The target was an acyl carrier protein from Corynebacterium: MEISREAQEKLARALGGGSSDDQSESAADAVEDVTTLGRIARIIEDVSGVDKEVVTAESDLTADLDLSSVSLIEISVKMEDALRVRIEDEDIWSAKTVSDLVDLAENPKGSSPA

The starting design was a 68-residue minibinder: EEEEEEEEEEAGEAGERRDALRYLARIASLAQSRLDYLAEEGDENSEEYLKLKEELTEIYEAFAEIAS

Predicted complex (target, then binder):
Amino acid sequence: MEISREAQEKLARALGGGSSDDQSESAADAVEDVTTLGRIARIIEDVSGVDKEVVTAESDLTADLDLSSVSLIEISVKMEDALRVRIEDEDIWSAKTVSDLVDLAENPKGSSPA
Amino acid sequence: EEEEEEEEEEAGEAGERRDALRYLARIASLAQSRLDYLAEEGDENSEEYLKLKEELTEIYEAFAEIAS
């Protein structure tokens, strides 16, 4: 059970996968143009490799995108960080489609006065 | 025999460990919550439960290794 080095490499790749191309300091410009759906599709691509161009609001997270429970969890955590929201674990399990994730990101529970 | 300087490059390594530990801790917490829910519903022999439990074990082992 000695997997620390390989675990670190896999985690680092999963955490940083696909991020090397767009390292512009103009983050304000990029963020303004990205819809919530587009950002979630990007995160799904990062975690699972699913092409963000095929992700739609109607996409079923498991049936259409073939996401595992761990992938959904990783996506949710990345959404929390990227979108500055807190997602309750019960809400993650209630989500069925990508639109459900979008709704969570846009309407966080009891959450964000600013 | 001379004692080695084990601590000379630890600052960069500690930052990476903290980022990984934070991410793993959040994921493990959510995975554990899901496992508890599935067990309560009687699904502890389902493919979802067994796969998630195996992955959570790997996450915990990675967490412990990094935190050590």

The site lay on the target's helices, where the hydrophobic Val70, Ile73, Val77, Ile92 and Trp93 sat among acidic residues such as Glu74, Glu80 and Asp89. The binder's first helix met this surface with Tyr23, Arg26, Ile27, Leu30 and Arg34. Its second helix set Glu48, Leu52 and Glu55 beside the target's Ser69 and Val70.

All structures here were generated by computer, and all binding effects were predicted from them, not measured.

## Mutant 1: R26I/E55I

R26I/E55I was predicted to make the binder far less potent than the starting design. Binder Arg26 had lain against the target's Val77, formed a salt bridge with Glu80 and hydrogen-bonded to the Ile87 backbone, while binder Glu55 had touched target Val70. The mutant could not be placed reliably, so its contacts offered no explanation. The starting sequence remained the working design.

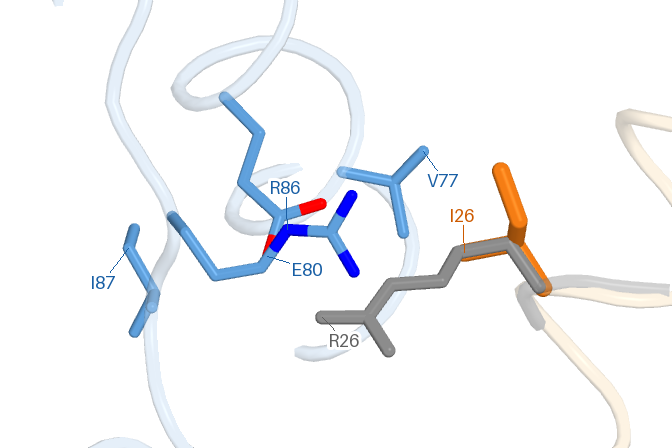
R26I is overlaid on the earlier pose, with the old side chain gray, the new one orange, and target Val77, Glu80, Arg86 and Ile87 blue. In every panel, a dashed line is a polar contact in that particular model; the description keeps to bonds found in a majority of the models.

## Mutant 2: Y23W/L30Y/R34L

For Y23W/L30Y/R34L, the computed change in binding was a large decrease. The binder's Tyr23 had rested on target Val77 and Lys78, its Leu30 on target Ile73, Asp89 and Ile92, and its Arg34 on target Trp93. Two larger side chains may have crowded the interface, but no dependable structure emerged to check this. The mutant was dropped.

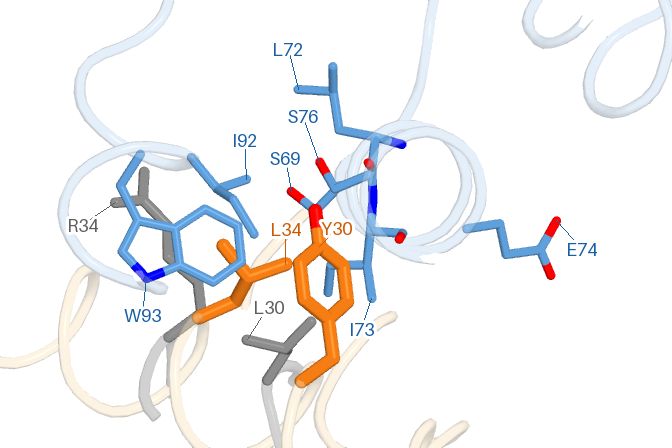
L30Y and R34L are overlaid on the earlier pose near target Ile73, Ile92 and Trp93.

## Mutant 3: S33R/E55D

In the predictions, S33R/E55D appeared to boost binding. Binder Ser33 had only grazed the target's Asp89 and Trp93, whereas the longer, positive arginine formed a salt bridge with Asp89. Binder Asp55 kept the contact with target Val70.

As the pose shifted, binder Tyr23 gained a hydrogen bond to target Glu74, while binder Arg26 lost its bond to the target backbone and binder Leu30 left target Ile92. The new charge pair plausibly helped, though it was not tested alone. Both mutations entered the working design.

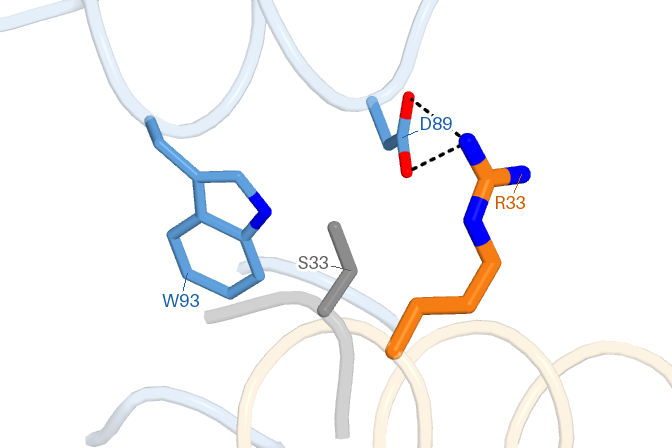
S33R is shown with target Asp89 and Trp93.

## Mutant 4: E3S/I27V/L30I

E3S/I27V/L30I was predicted to render the binder more potent than the working design. In an adjusted pose, binder Val27 kept the target's Ile73 and Glu74 as neighbors and added Val77. Binder Ile30 stayed on target Ile73 and traded Asp89 for Ile92, a more natural partner for a hydrocarbon side chain. Binder position 3 made no lasting contact either way. Better hydrophobic matching may explain the gain, and all three mutations were kept.

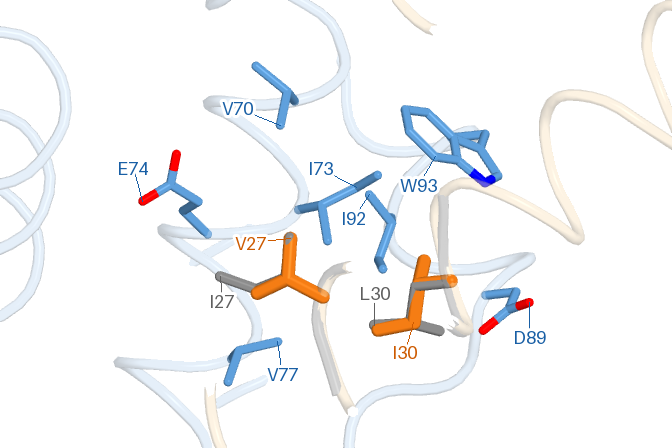
I27V and L30I are shown near target Ile73, Val77 and Ile92, with the old binder overlaid on the new pose.

## Mutant 5: V27H/I30H/L52Q

The modelled effect of V27H/I30H/L52Q was a steep fall in binding. Binder Val27 and Ile30 had covered the patch around target Ile73, and binder Leu52 had leaned on target Ser69 and Val70. No reliable pose was found, perhaps because polar groups are costly to bury against a largely hydrophobic surface. The working design stood.

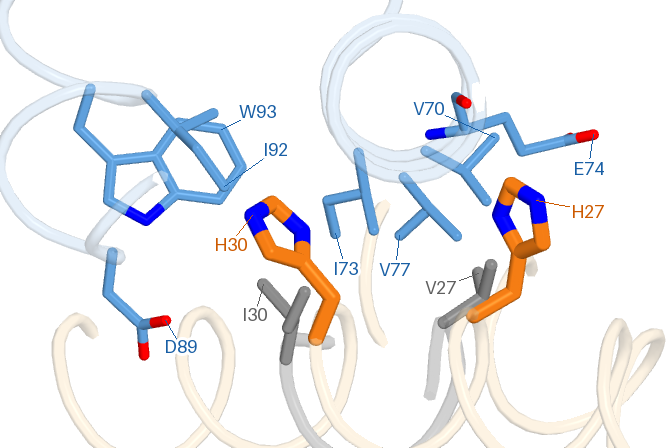
V27H and I30H are overlaid on the earlier pose near target Ile73, Val77 and Ile92.

## Mutant 6: R26N/L52K

R26N/L52K appeared to compromise predicted binding severely and was discarded. Asparagine shortened the binder side chain that had reached target Val77 and Glu80, while lysine put a charge where binder Leu52 had met target Ser69 and Val70. Either could have spoiled the packing, but the mutant's placement was too uncertain to tell.

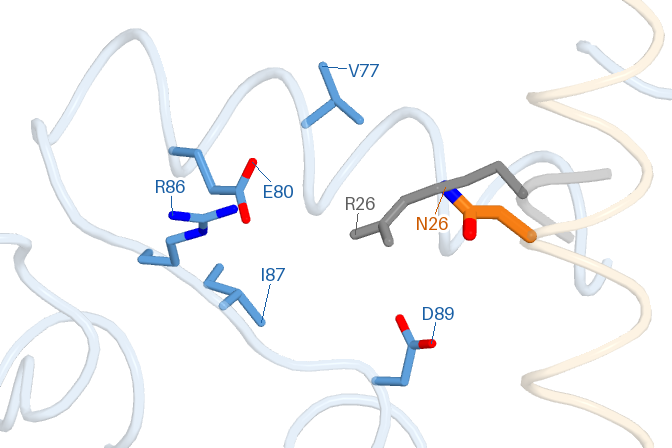
R26N is shown with target Val77, Glu80, Arg86, Ile87 and Asp89.

## Mutant 7: Y23F/A31V/D55E

Y23F/A31V/D55E was expected to leave the binder less potent and was not kept. The pose moved, and binder Phe23 still lay against target Glu74, Val77 and Lys78, but lacked the hydroxyl that had bonded to Glu74. Binder position 31 still only brushed target Ile73, and position 55 stayed on target Val70. The missing hydrogen bond was a likely contributor, although the three mutations were not separated.

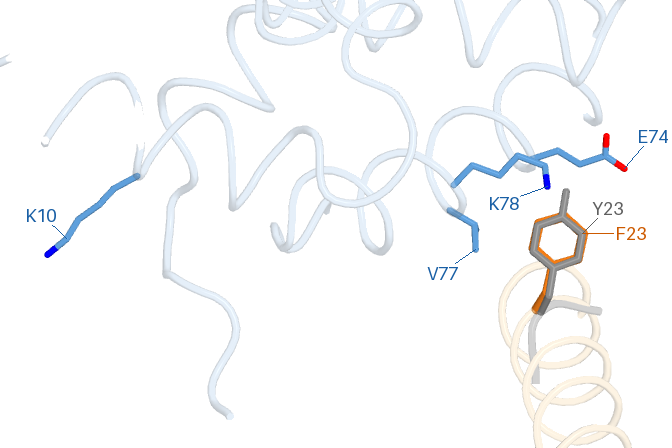
Y23F is shown with target Lys10, Glu74, Val77 and Lys78.

## Mutant 8: E1S/A14E/K51Q/E58M

For E1S/A14E/K51Q/E58M, the computed change in binding was an increase. Binder Met58 settled against target Ser4, where glutamate had made no consistent contact. Binder position 51 swapped a faint touch on target Ser68 for one on Ile3, and binder positions 1 and 14 stayed off the interface. The pose also shifted, giving binder Arg26 an additional salt bridge, to target Asp81. No single mutation could be credited, and all four joined the working design.

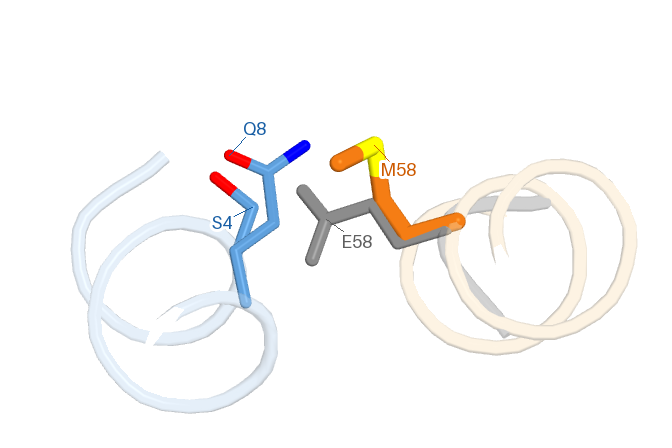
E58M is shown near target Ser4 and Gln8, with the old binder overlaid on the new pose.

## Mutant 9: V27K/R34L

As modelled, V27K/R34L appeared to weaken binding greatly. Binder Val27 had fitted among target Ile73, Glu74 and Val77, and binder Arg34 had lain on target Trp93. Despite the nearby glutamate, a long, charged lysine may have suited valine's niche poorly. With no trustworthy pose this remained an inference, and neither mutation was retained.

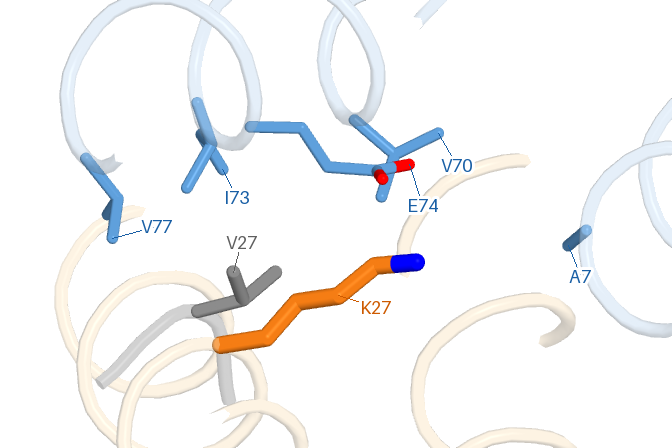
V27K is overlaid on the earlier pose near target Ile73, Glu74 and Val77.

## Mutant 10: V27A/R34P/E48R/I66L

V27A/R34P/E48R/I66L was predicted to make the binder much less potent and was set aside. Besides altering binder Val27 and Arg34, it replaced binder Glu48, which had hydrogen-bonded to target Ser69, and binder Ile66, which had contacted target Leu15. Alanine offers little packing surface and proline tends to break helices, but without a credible complex the cause stayed open.

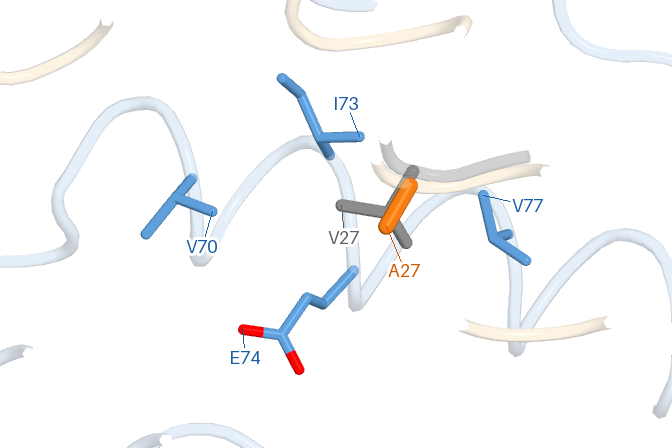
V27A is overlaid on the earlier pose near target Val70, Ile73, Glu74 and Val77.

## Mutant 11: R26Q/M58L

The predicted change in binding for R26Q/M58L was essentially none. Binder Gln26 stayed against target Val77 but gave up the salt bridges to Glu80 and Asp81, and binder Leu58 did not keep the contact with target Ser4. This suggested that those salt bridges were dispensable, perhaps because water competes well for exposed charges, and that packing on Val77 mattered more. The working design kept Arg26 and Met58.

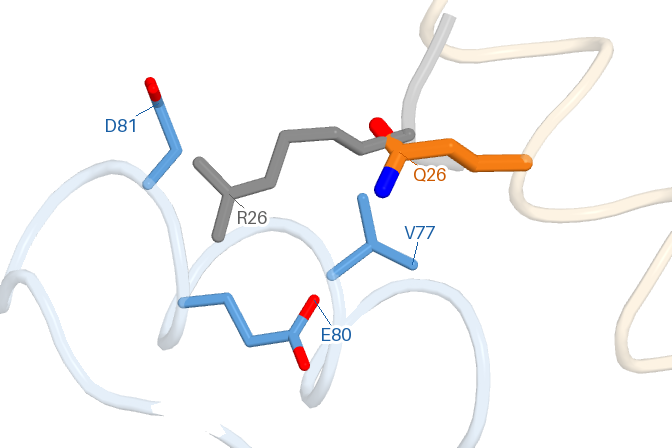
R26Q is shown with target Val77, Glu80 and Asp81.

## Mutant 12: A20N/I30V/R34M

A20N/I30V/R34M appeared to impair computed binding badly. The smaller binder Val30 touched target Ile73 and Trp93 but no longer Ile92. Binder Met34 remained on target Trp93, and binder Asn20 lost alanine's faint contact with target Leu15. In the shifted pose, target Ser69 lost both its hydrogen bond with binder Glu48 and its packing with binder Leu52, so changes in one helix seemed to loosen the other. The mutant was dropped.

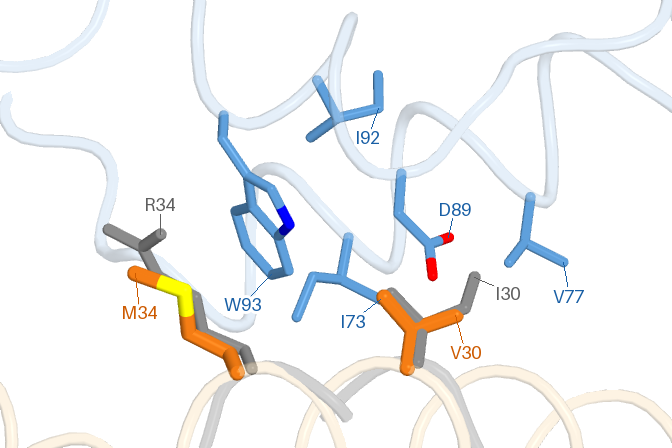
I30V and R34M are shown with target Ile73, Ile92 and Trp93.

## Mutant 13: Y23D/D55W

Y23D/D55W was expected to render the binder far less potent. Binder Asp23 touched target Leu15 and Val77, but lost tyrosine's contacts with Glu74 and Lys78 and sat near the like-charged Asp81. The bulky binder Trp55 left target Ile3 and spread over Val70, Ile73 and Glu74. The pose moved, taking binder Arg26 from target Val77 and Asp81 toward the Ile87 backbone and the positive Arg86. Repulsion and crowding may both have contributed, and the working design was unchanged.

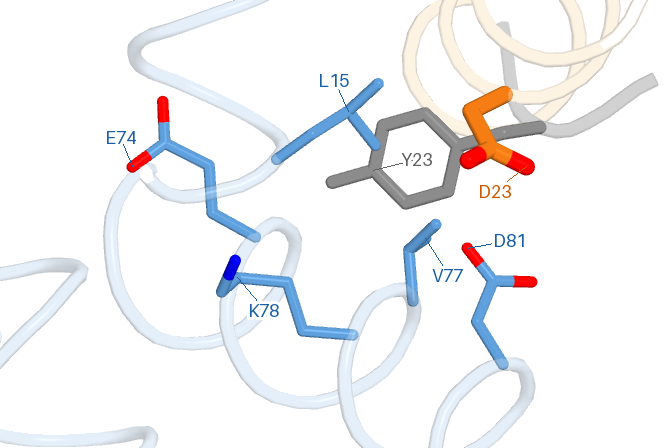
Y23D is shown with target Leu15, Glu74, Val77, Lys78 and Asp81.

## Mutant 14: A20W/R33H

For A20W/R33H, the modelled change in binding was a decrease. Binder His33 made a hydrogen bond to target Asp89 in place of the salt bridge, and binder Trp20 found no stable partner. The pose shifted, and binder Arg26 parted from target Asp81. A mostly neutral histidine probably matched Asp89 less well than arginine, though the tryptophan could also have mattered. Neither mutation was kept.

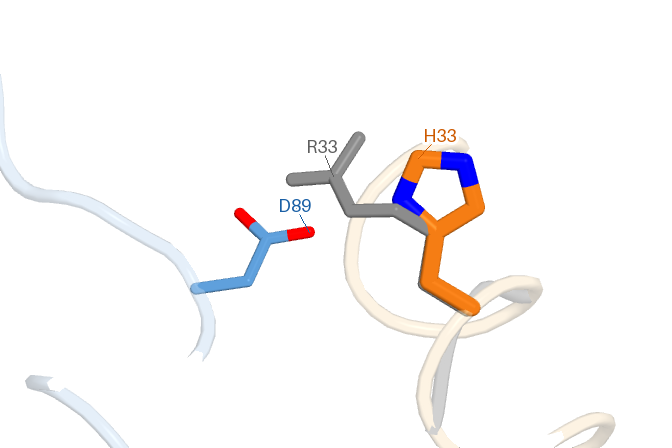
R33H is shown near target Asp89, with the old binder overlaid on the new pose.

## Mutant 15: E2N/S3N/A20M/A25S

In the predictions, E2N/S3N/A20M/A25S appeared to be neutral. Binder positions 2, 3 and 25 had no persistent target contact before or after, and position 20 lost only a glancing touch on target Leu15. Such tolerance was consistent with positions outside the main interface. The mutations were not carried forward.

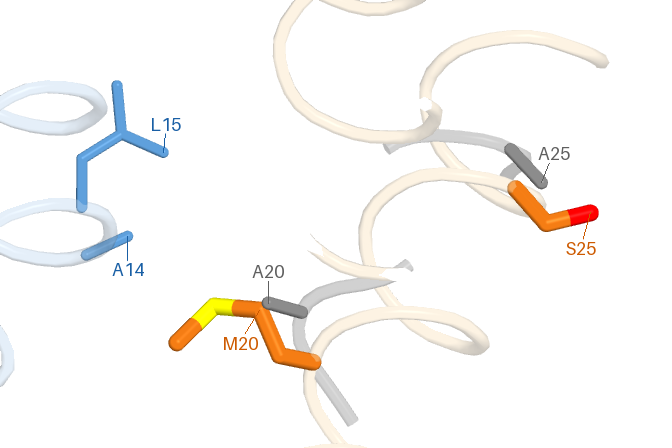
A20M and A25S are shown with target Ala14 and Leu15.

## Mutant 16: A31V/R34K/E48D/L52H

A31V/R34K/E48D/L52H was predicted to leave the binder much less potent. The shorter binder Asp48 lost the hydrogen bond to target Ser69, and binder His52 kept Ser69 but lost target Val70. Binder Lys34 still met target Trp93, and binder Val31 hardly reached target Ile73. As the pose changed, binder Arg26 exchanged target Asp81 for Asp89 and approached Arg86. A poorer fit of the second helix was one plausible cause. The mutant was discarded.

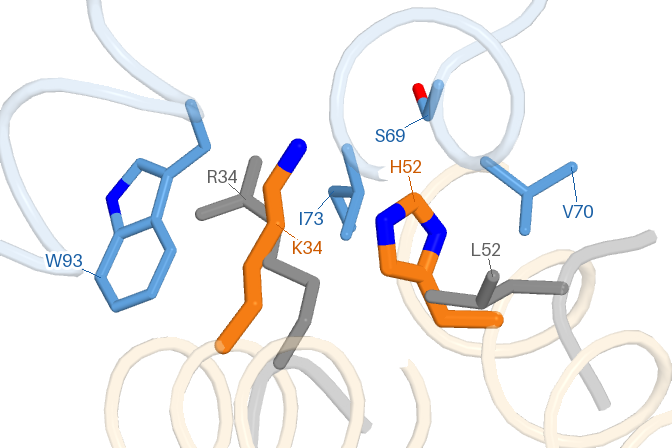
L52H and R34K are shown with target Ser69, Val70, Ile73 and Trp93.

## Mutant 17: E16V/V27H/R34K/L52M

The computed effect of E16V/V27H/R34K/L52M was a large loss of binding. Binder Glu16 had only skimmed target Gly16, whereas binder Val27, Arg34 and Leu52 had all packed against the target. Histidine may again have been too large and polar to sit by target Ile73 and Val77, but no convincing pose was available to show it. The working design stood.

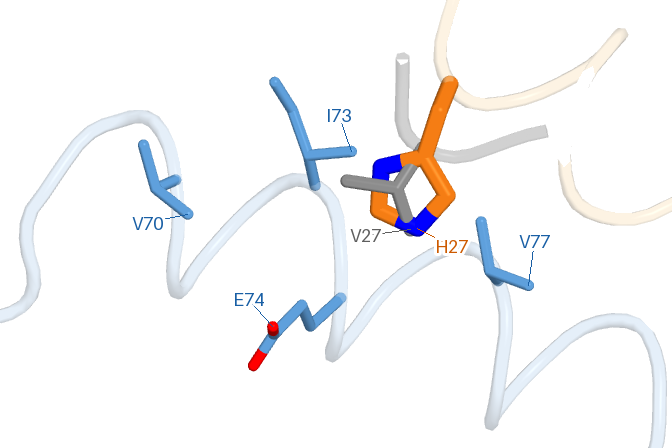
V27H is shown with target Val70, Ile73, Glu74 and Val77.

## Mutant 18: R26Y/R34F/D55Q/I59H

R26Y/R34F/D55Q/I59H appeared to compromise predicted binding heavily and was not kept. Aromatic rings replaced the binder arginines that had lain on target Val77 and Trp93. Binder Asp55 had contacted target Ile3 and Val70, and binder Ile59 had just reached Val70. Rigid rings may have fitted less easily than flexible chains, but the mutant could not be positioned with confidence.

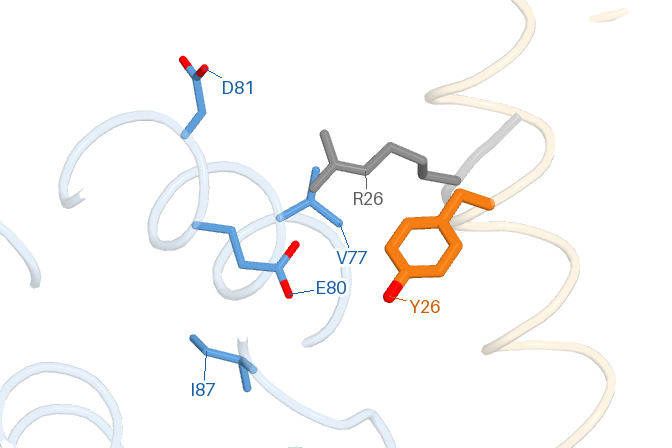
R26Y is shown with target Val77, Glu80, Asp81 and Ile87.

## The final design and what the target wanted

The best design was mutant 8, which carried E1S/E3S/A14E/I27V/L30I/S33R/K51Q/E55D/E58M relative to the start. It was predicted to bind far better than the starting design, through a confidently modelled interface.

Its sequence was: SESEEEEEEEAGEEGERRDALRYLARVASIAQRRLDYLAEEGDENSEEYLQLKEDLTMIYEAFAEIAS

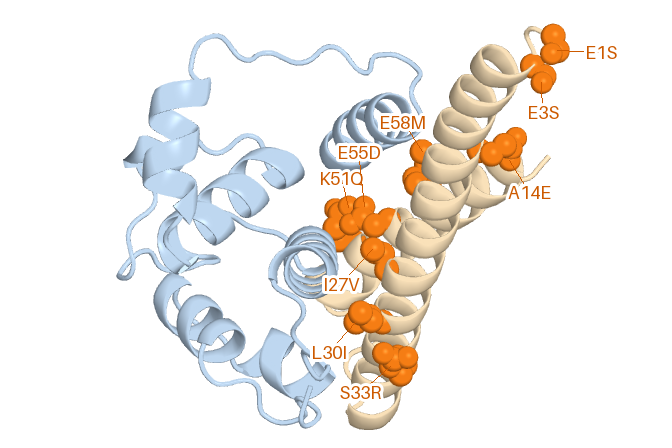
The final complex is shown with the target pale blue, the binder pale orange and the side chains that differ from the start as orange spheres.

The predictions favored a first helix with branched hydrophobic side chains at the center of the interface: binder Val27 and Ile30, over target Ile73, Val77 and Ile92. Around these they favored partners for the target's acids, with binder Tyr23 hydrogen-bonding to Glu74 and binder Arg33 pairing with Asp89. Binder position 26 accepted arginine or glutamine, both of which reached target Val77. Binder Arg34 on target Trp93 seemed worth preserving, since every mutant that replaced it fared far worse, although each also changed other interface positions.

On the second helix, the predictions favored a glutamate at 48, long enough to bond to target Ser69, a hydrophobic leucine at 52 against target Ser69 and Val70, and a small aspartate at 55 beside target Ile3 and Val70. The binder's Leu24, Met58 and Ile66 extended the interface to target Leu11, Ser4 and Leu15 respectively, although the Ser4 contact appeared dispensable.

Because mutations always came in groups, these preferences were inferences. Within that limit, the predictions argued against polar or charged replacements at binder positions 27, 30 and 52, against shrinking Val27, Ile30 or Glu48, and against an acid at position 23, facing an already acidic target.